Client: Which surface does my antibody Fv cover on its target, a DUF4176 domain-containing protein from Erysipelotrichales?

The target sequence is: MLKEGTMVYFLMNGYVMSGQIMNVEGNEKEYTFSIEGYSGCEGPHVIYSNQIHYTVFLSQQEAEKYKDNPQMYLAAYC

The starting Fv is: VH: DVQLQESGPSLVKPSQTLSLTCSVTGDSINNYLWSWIRKFPGNRLEYMGYVRSSGSAIYNPSLKSRISITRDTSKNQYYLDLNSVTTEDTATYYCANAEGEYWGQGTLVTVSA VL: DIVLTQSPATLSVTPGNSVSLSCRASQSVYVQLHWYQQKSHESPRLLIKYVRFLESGIPSRFSGSGSGTDFTLSINSVETEDFGMYFCQQQYNDIFTFGGGTKLEIK

The two are predicted to dock like this:
């Protein structure tokens, strides 16, 4: 389970975005969180643990692999 | 491997409370978010709600006044209570984790006089 | 509530042909949409999460596309084991909903 304050990465319009996670609820294998600074954007406000490595990433390098693939975007707009 | 098993009555009379148990083996219920889903005659699925490890629950508004989902970590079980049932609550009831990875086999509950 | 409308209600297909199943949301769910299969007398099975990501063990003939309000499940070269019900499910807000389902049946 990710700890509060962990930096996560996601794609928006071909750019890698980042934010710290907050409001972690759940446990080791199944949990939800929000991303700081993201709550003022259009898009999903509750992120599920099984989104990790699909639409939300744990490193900038991981996210950069998909910057030219809109299908991997979180679909967030700020 | 995580396995889920529903148990409870197969027949409930109108106006009574439908009570079901989901028994979880292979992992602690503290590791997941737990839900109840039902399938009506005619194959329509309804997500009834889920409960978090904190004990807080999120319920379908159509059931909010009648539904309770609770858990007992010492028994590794979680529960559905649905009050004031009618024949329209006849369905197959499934337990599952919220992310839908693990499902019970389902249990048919008929509400009939 | 977010309403998911699946069409067609029933789809008859000869094995070997390809099909597409539609799911339309009453408001944007972005990519928070999943597909389930339910065969007769079985529990629902998660096929695809977040529009396009196949669950482990799901054959590659299944694929998903779309975003926002318009989503498609595609099955390339349908096999006899694929017949059954298909449901979309949104997980955008705390109140999850299922579509009405599409029955895939042999022609």

Consultant: Mostly loops. The heavy chain lies along the stretch from E25 to E30, while the light chain covers P44, Y48, the helical N50 and Q51, and Y54, reaching to Q71 and M72. Every structure and binding effect here is computed, and none is measured. H: and L: mark the antibody's heavy and light chains, each numbered sequentially, and unprefixed residues are the target's. The parent is the best design so far.

Client: What does L:V31L do? That CDR-L1 valine only grazes T55 and Y73.

Consultant: The mutant is level with the parent in silico, so valine stays. Leucine reaches T55, Q71 and M72, but the extra packing brings no evident benefit.

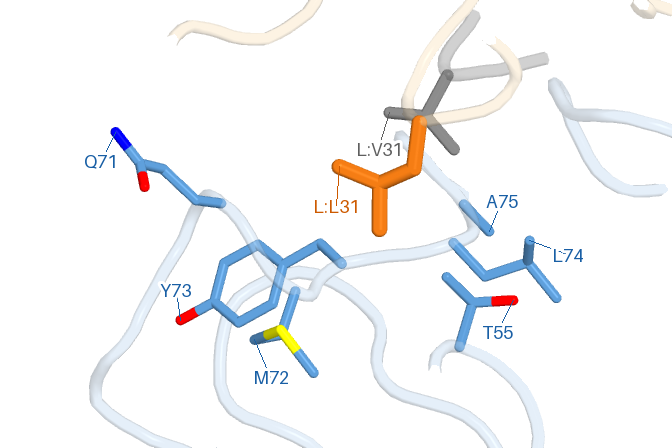
L:V31L near T55, Q71 and M72, with the old side chain gray, the new one orange and target residues blue. Each close-up shows one of several predicted models, with close polar atoms joined by dashes; the description keeps to bonds found in a majority of the models.

Client: And L:K49G, at a framework lysine resting against Y54?

Consultant: It underperforms in silico. Glycine makes no lasting contact, and L:Y30 leaves G43. The lysine's long hydrocarbon stem probably gives the Y54 ring useful cover.

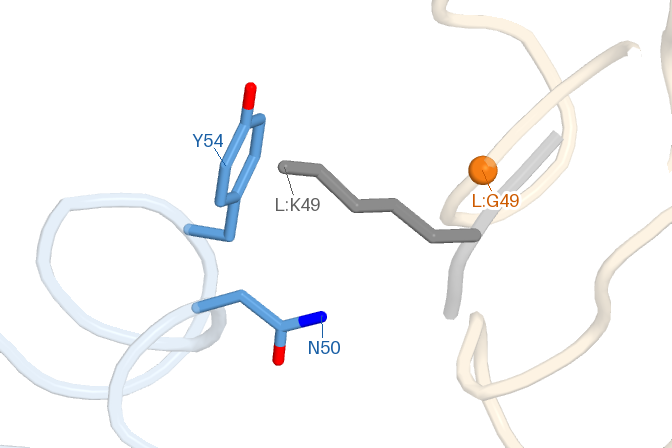
L:K49G beside N50 and Y54.

Client: In CDR-H3, H:E99 lies against N50 and the like-charged E30, hydrogen bonding to S49 and the nearby backbone. How about H:E99Y?

Consultant: This one outperforms the parent in silico and replaces it. Tyrosine retains the S49 bonds, adds packing on Y48 and bonds to the Y31 backbone. That fit, with one less acid here, may explain the gain, although H:E101 now sits near E30.

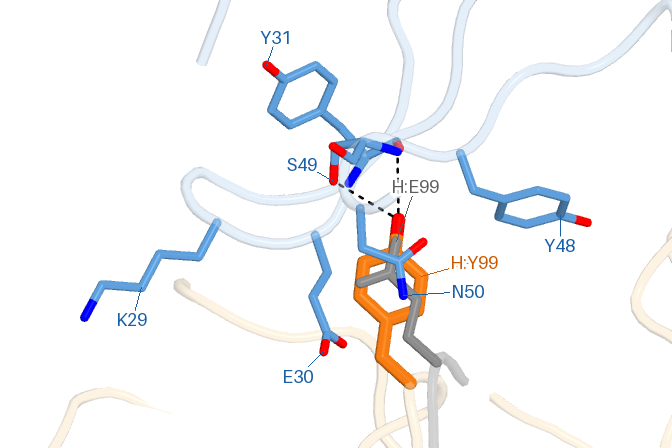
H:E99Y among E30, Y31, Y48, S49 and N50.

Client: Suppose we combine H:Y99L/L:K49E/L:R52P. The new tyrosine contacts E30, Y48 and N50, the lysine Y54, and the CDR-L2 arginine Q71.

Consultant: Together they underperform badly in silico, with no reliable binding pose. The tyrosine's hydroxyl goes, a charge reverses and proline constrains a loop, so no single mutation can be blamed.

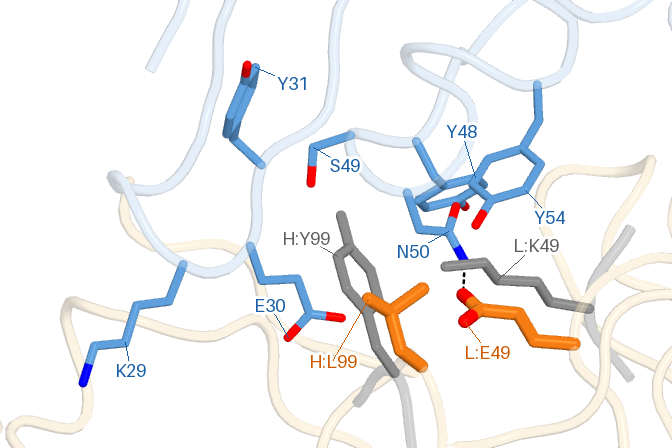
H:Y99L and L:K49E from the combined mutant, with E30, Y48, N50 and Y54.

Client: What about H:A98R, where the CDR-H3 alanine hardly reaches E30?

Consultant: In silico it underperforms, and we keep the parent. Arginine only brushes E30 and Y48, forming no salt bridge. Meanwhile H:N31 loses its backbone bond to E30 and H:R52 its salt bridge to E25, which suggests the bulk unsettles this arrangement.

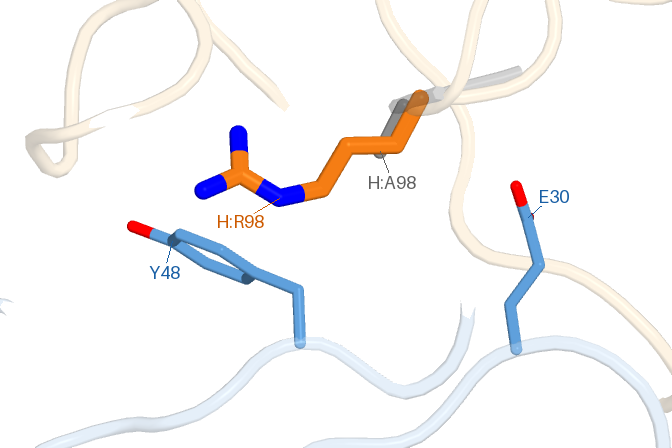
H:A98R near E30 and Y48.

Client: In CDR-L3, L:Q91 sits against Y48. What happens with L:Q91I?

Consultant: It underperforms by a wide margin in silico, and no dependable pose emerges. The branched, nonpolar isoleucine may fit poorly where a flexible amide lay.

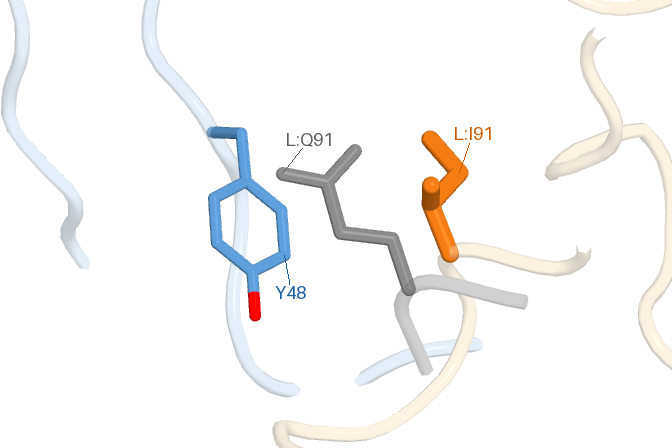
L:Q91I next to Y48.

Client: Now take H:A98R/H:Y99E/L:D94H. The alanine skims E30, the tyrosine contacts E30, Y48 and N50, and the CDR-L3 aspartate skims Y48.

Consultant: The combination outperforms in silico and becomes the parent. The pose shifts: H:R98 packs against Y48, the restored H:E99 bonds to N50, and L:H94 meets Y77. H:L33 and H:Y50 also engage Y48, while L:Y30 leaves E42 and G43. No mutation earns the credit alone, but since the arginine hurt by itself, its value seems to depend on its companions.

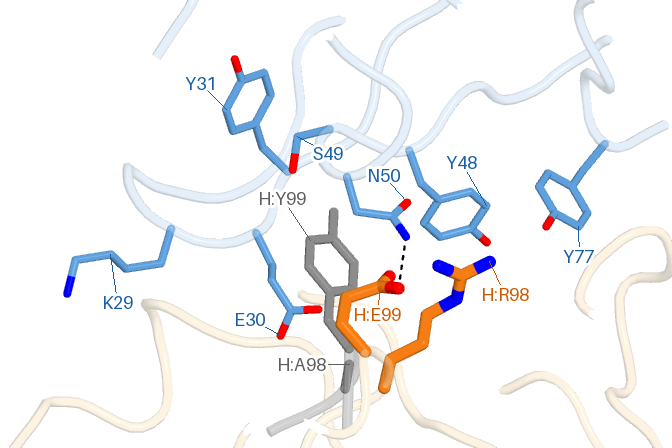
H:Y99E and H:A98R from the combined mutant, with E30, Y48, N50 and Y77.

Client: In that pose, L:Q32 of CDR-L1 makes only glancing contact with Q51, T55, A75 and Y77. How does L:Q32E fare?

Consultant: It underperforms severely in silico, leaving the pose uncertain. Such light contacts explain little, though placing a charge among neutral neighbors could be costly.

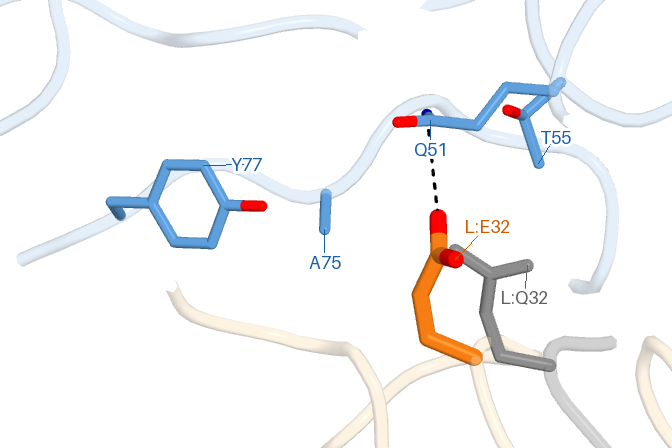
L:Q32E among Q51, T55, A75 and Y77.

Client: H:E99 now bonds to N50 and is still close to E30. What of H:E99F?

Consultant: That mutant falls far short, underperforming the parent in silico. Phenylalanine packs against Y48 and N50 but loses the hydrogen bond. Glutamate and, in the earlier pose, tyrosine both form such bonds here, so a polar tip may matter more than removing the charge.

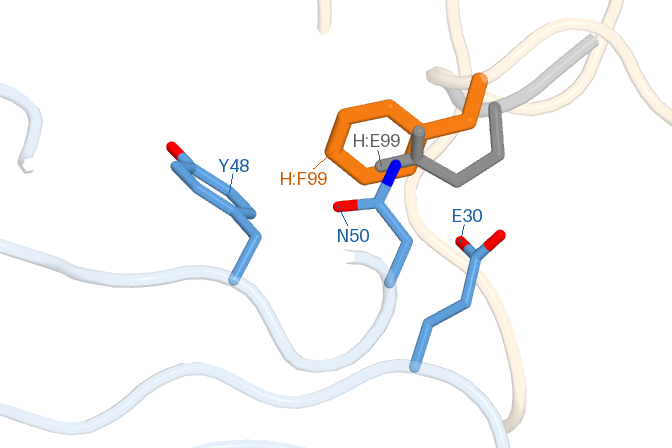
H:E99F with E30, Y48 and N50.

Client: And H:R98K, given that the arginine leans on Y48?

Consultant: Despite keeping the charge, it underperforms heavily in silico, with no trustworthy pose. The shifted arrangement may rely on arginine's flat guanidinium group, which suits an aromatic neighbor.

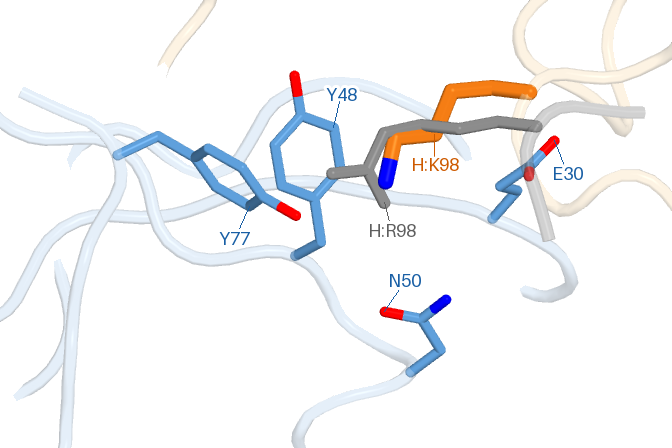
H:R98K with E30, Y48, N50 and Y77.

Client: L:Y50 in CDR-L2 bonds to N50's side chain and backbone and lies against Y54 and T55. What does L:Y50R give?

Consultant: A mutant that greatly underperforms in silico and has no convincing pose. Arginine can donate hydrogen bonds, but probably cannot reproduce a rigid ring that both packs and positions a hydroxyl.

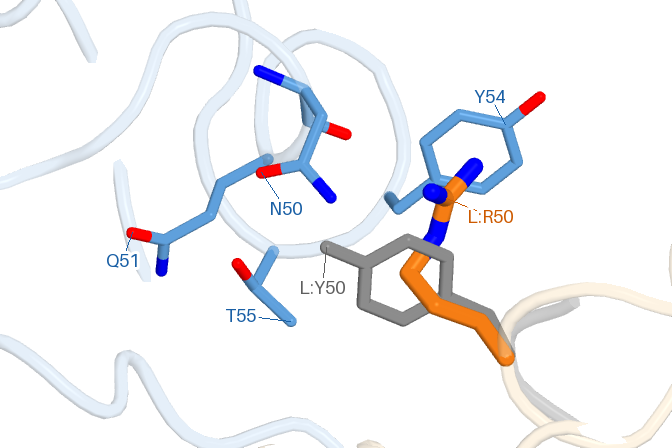
L:Y50R overlaid on the parent's pose, with N50, Q51, Y54 and T55.

Client: How about L:H94M, at the histidine touching Y77?

Consultant: In silico this underperforms sharply, and the complex cannot be placed with confidence. The shifted pose may prefer a compact polar ring beside Y77 to a flexible, greasy chain.

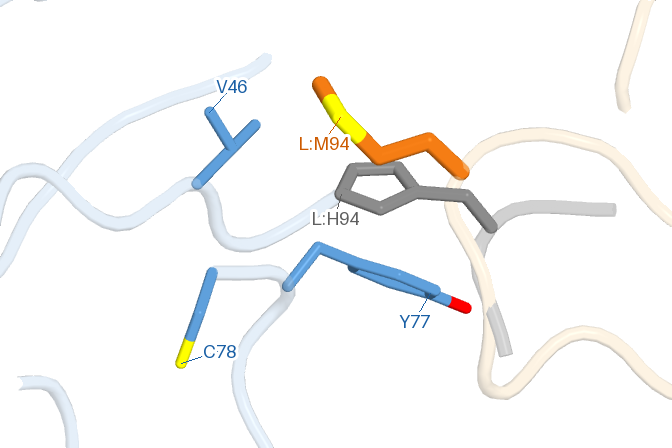
L:H94M near V46, Y77 and C78.

Client: In CDR-H1, H:Y32 lies along K29 and E30 and hydrogen bonds to K29. What about H:Y32H?

Consultant: It too underperforms by a long way in silico, without a settled pose. The smaller ring likely lacks the reach to cover those side chains and keep the bond.

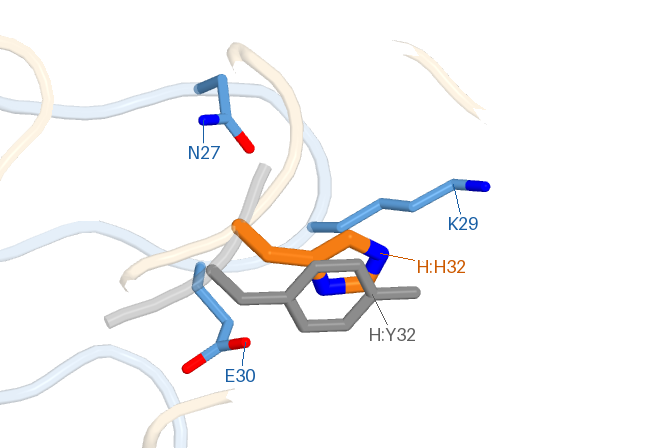
H:Y32H beside N27, K29 and E30.

Client: And L:Y92S, where the CDR-L3 tyrosine rests on A75?

Consultant: The mutant underperforms in silico. Serine loses A75 and merely brushes Y77, so the ring's bulk appears useful here.

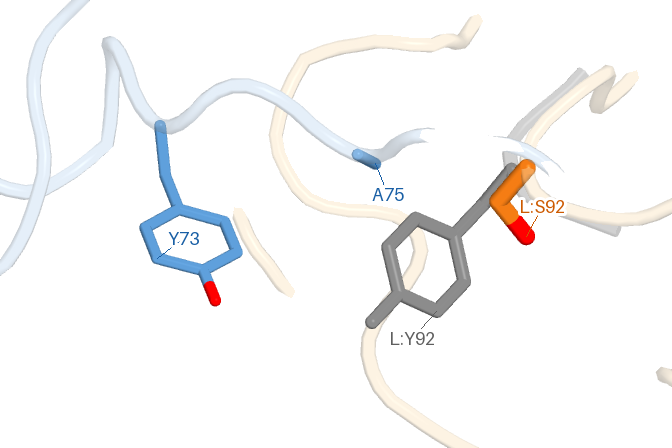
L:Y92S near Y73 and A75.

Client: H:L33 in CDR-H1 contacts E30 and Y48, and its backbone bonds to E30. What does H:L33Y do?

Consultant: It outperforms in silico, giving us a new parent. Tyrosine keeps those contacts, extends the packing to Y31 and T32, and bonds to the backbone of E25 and T32. L:Q91 also gains a bond to N50. The likely advantage is a ring that fills more space while its hydroxyl reaches the loop's polar backbone.

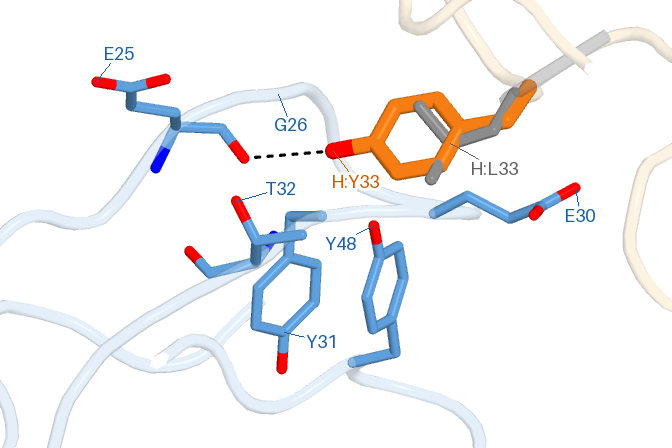
H:L33Y among E25, E30, Y31, T32 and Y48.

Client: What about L:Y50K? That tyrosine still bonds to N50 and packs against N50, Y54 and T55.

Consultant: Lysine underperforms drastically in silico and yields no credible pose. As with arginine, a flexible cation seems a poor substitute for the ring and hydroxyl.

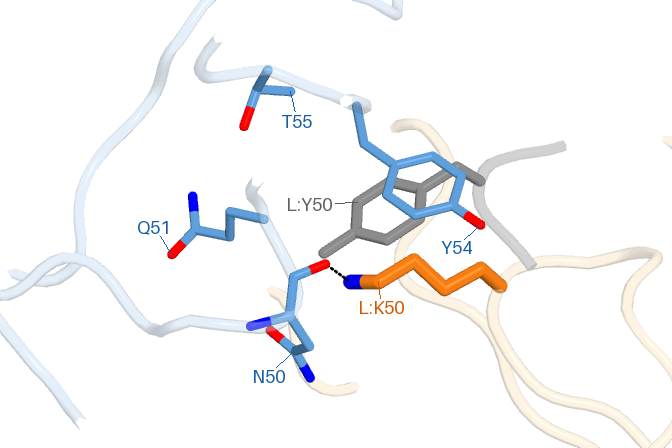
L:Y50K with N50, Q51, Y54 and T55.

Client: L:Y30 in CDR-L1 now lies against Q71 and Y73. How does L:Y30F compare?

Consultant: It underperforms the parent in silico. Phenylalanine keeps Q71 but loses Y73, and the bond from L:Q91 to N50 goes. The hydroxyl may help seat the ring, though it shows no hydrogen bond of its own to the target.

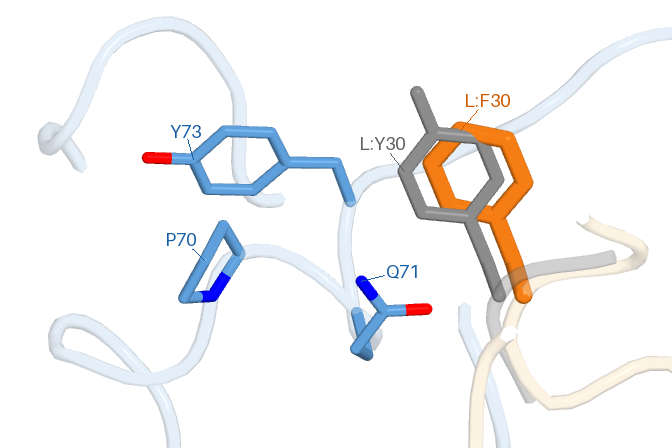
L:Y30F near P70, Q71 and Y73.

Client: And H:D27S, at the CDR-H1 aspartate that forms a salt bridge with K29?

Consultant: In silico it underperforms markedly, a large drop with no secure pose. Neutral serine cannot pair charges with K29, so that bridge probably helps anchor the loop.

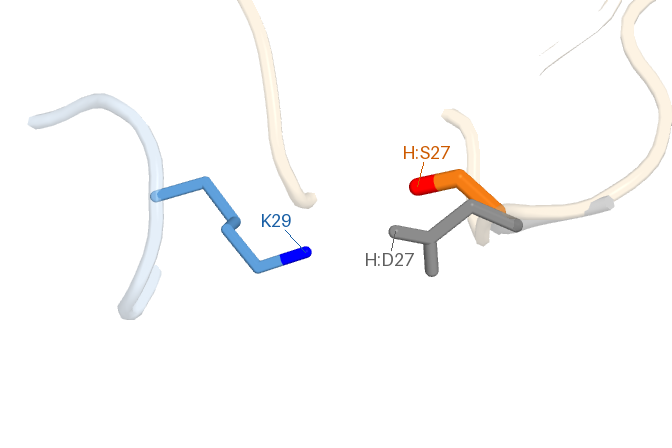
H:D27S overlaid on the parent's pose, beside K29.

Client: Which design comes out best overall?

Consultant: The one carrying H:L33Y/H:A98R/L:D94H, with H:E99 back as it began. It far outperforms the start in silico, and its interface is predicted with confidence.

Its sequence is: VH: DVQLQESGPSLVKPSQTLSLTCSVTGDSINNYYWSWIRKFPGNRLEYMGYVRSSGSAIYNPSLKSRISITRDTSKNQYYLDLNSVTTEDTATYYCANREGEYWGQGTLVTVSA VL: DIVLTQSPATLSVTPGNSVSLSCRASQSVYVQLHWYQQKSHESPRLLIKYVRFLESGIPSRFSGSGSGTDFTLSINSVETEDFGMYFCQQQYNHIFTFGGGTKLEIK

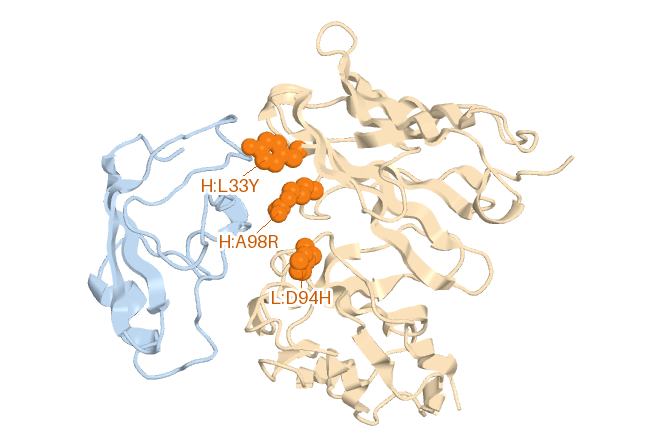
The final complex, with the target pale blue, the binder pale orange and side chains that differ from the start as orange spheres.

Client: So what does this target want from a binder?

Consultant: Along the loop from E25 to T32, the predictions favor an acid at H:D27 to pair with K29, and tyrosines at H:Y32 and H:Y33 that both pack and hydrogen bond. Around Y48 and Y77, they favor H:R98 and L:H94 in the shifted pose, with the arginine also bonding to Y77. N50 is best met by hydrogen-bonding side chains: H:E99, L:Q91 and L:Y50, whose ring also covers Y54 and T55. At the edges, L:K49 offers a long side chain to Y54, L:Y30 a tyrosine to Q71 and Y73, and L:Y92 a ring to A75.

They disfavor nonpolar replacements for H:E99 or L:Q91, cations in place of L:Y50, an acid in place of L:Q32, and trimming the side chains that pack. Even conservative swaps can weaken predicted binding, and a residue's worth in one pose may not carry over to another.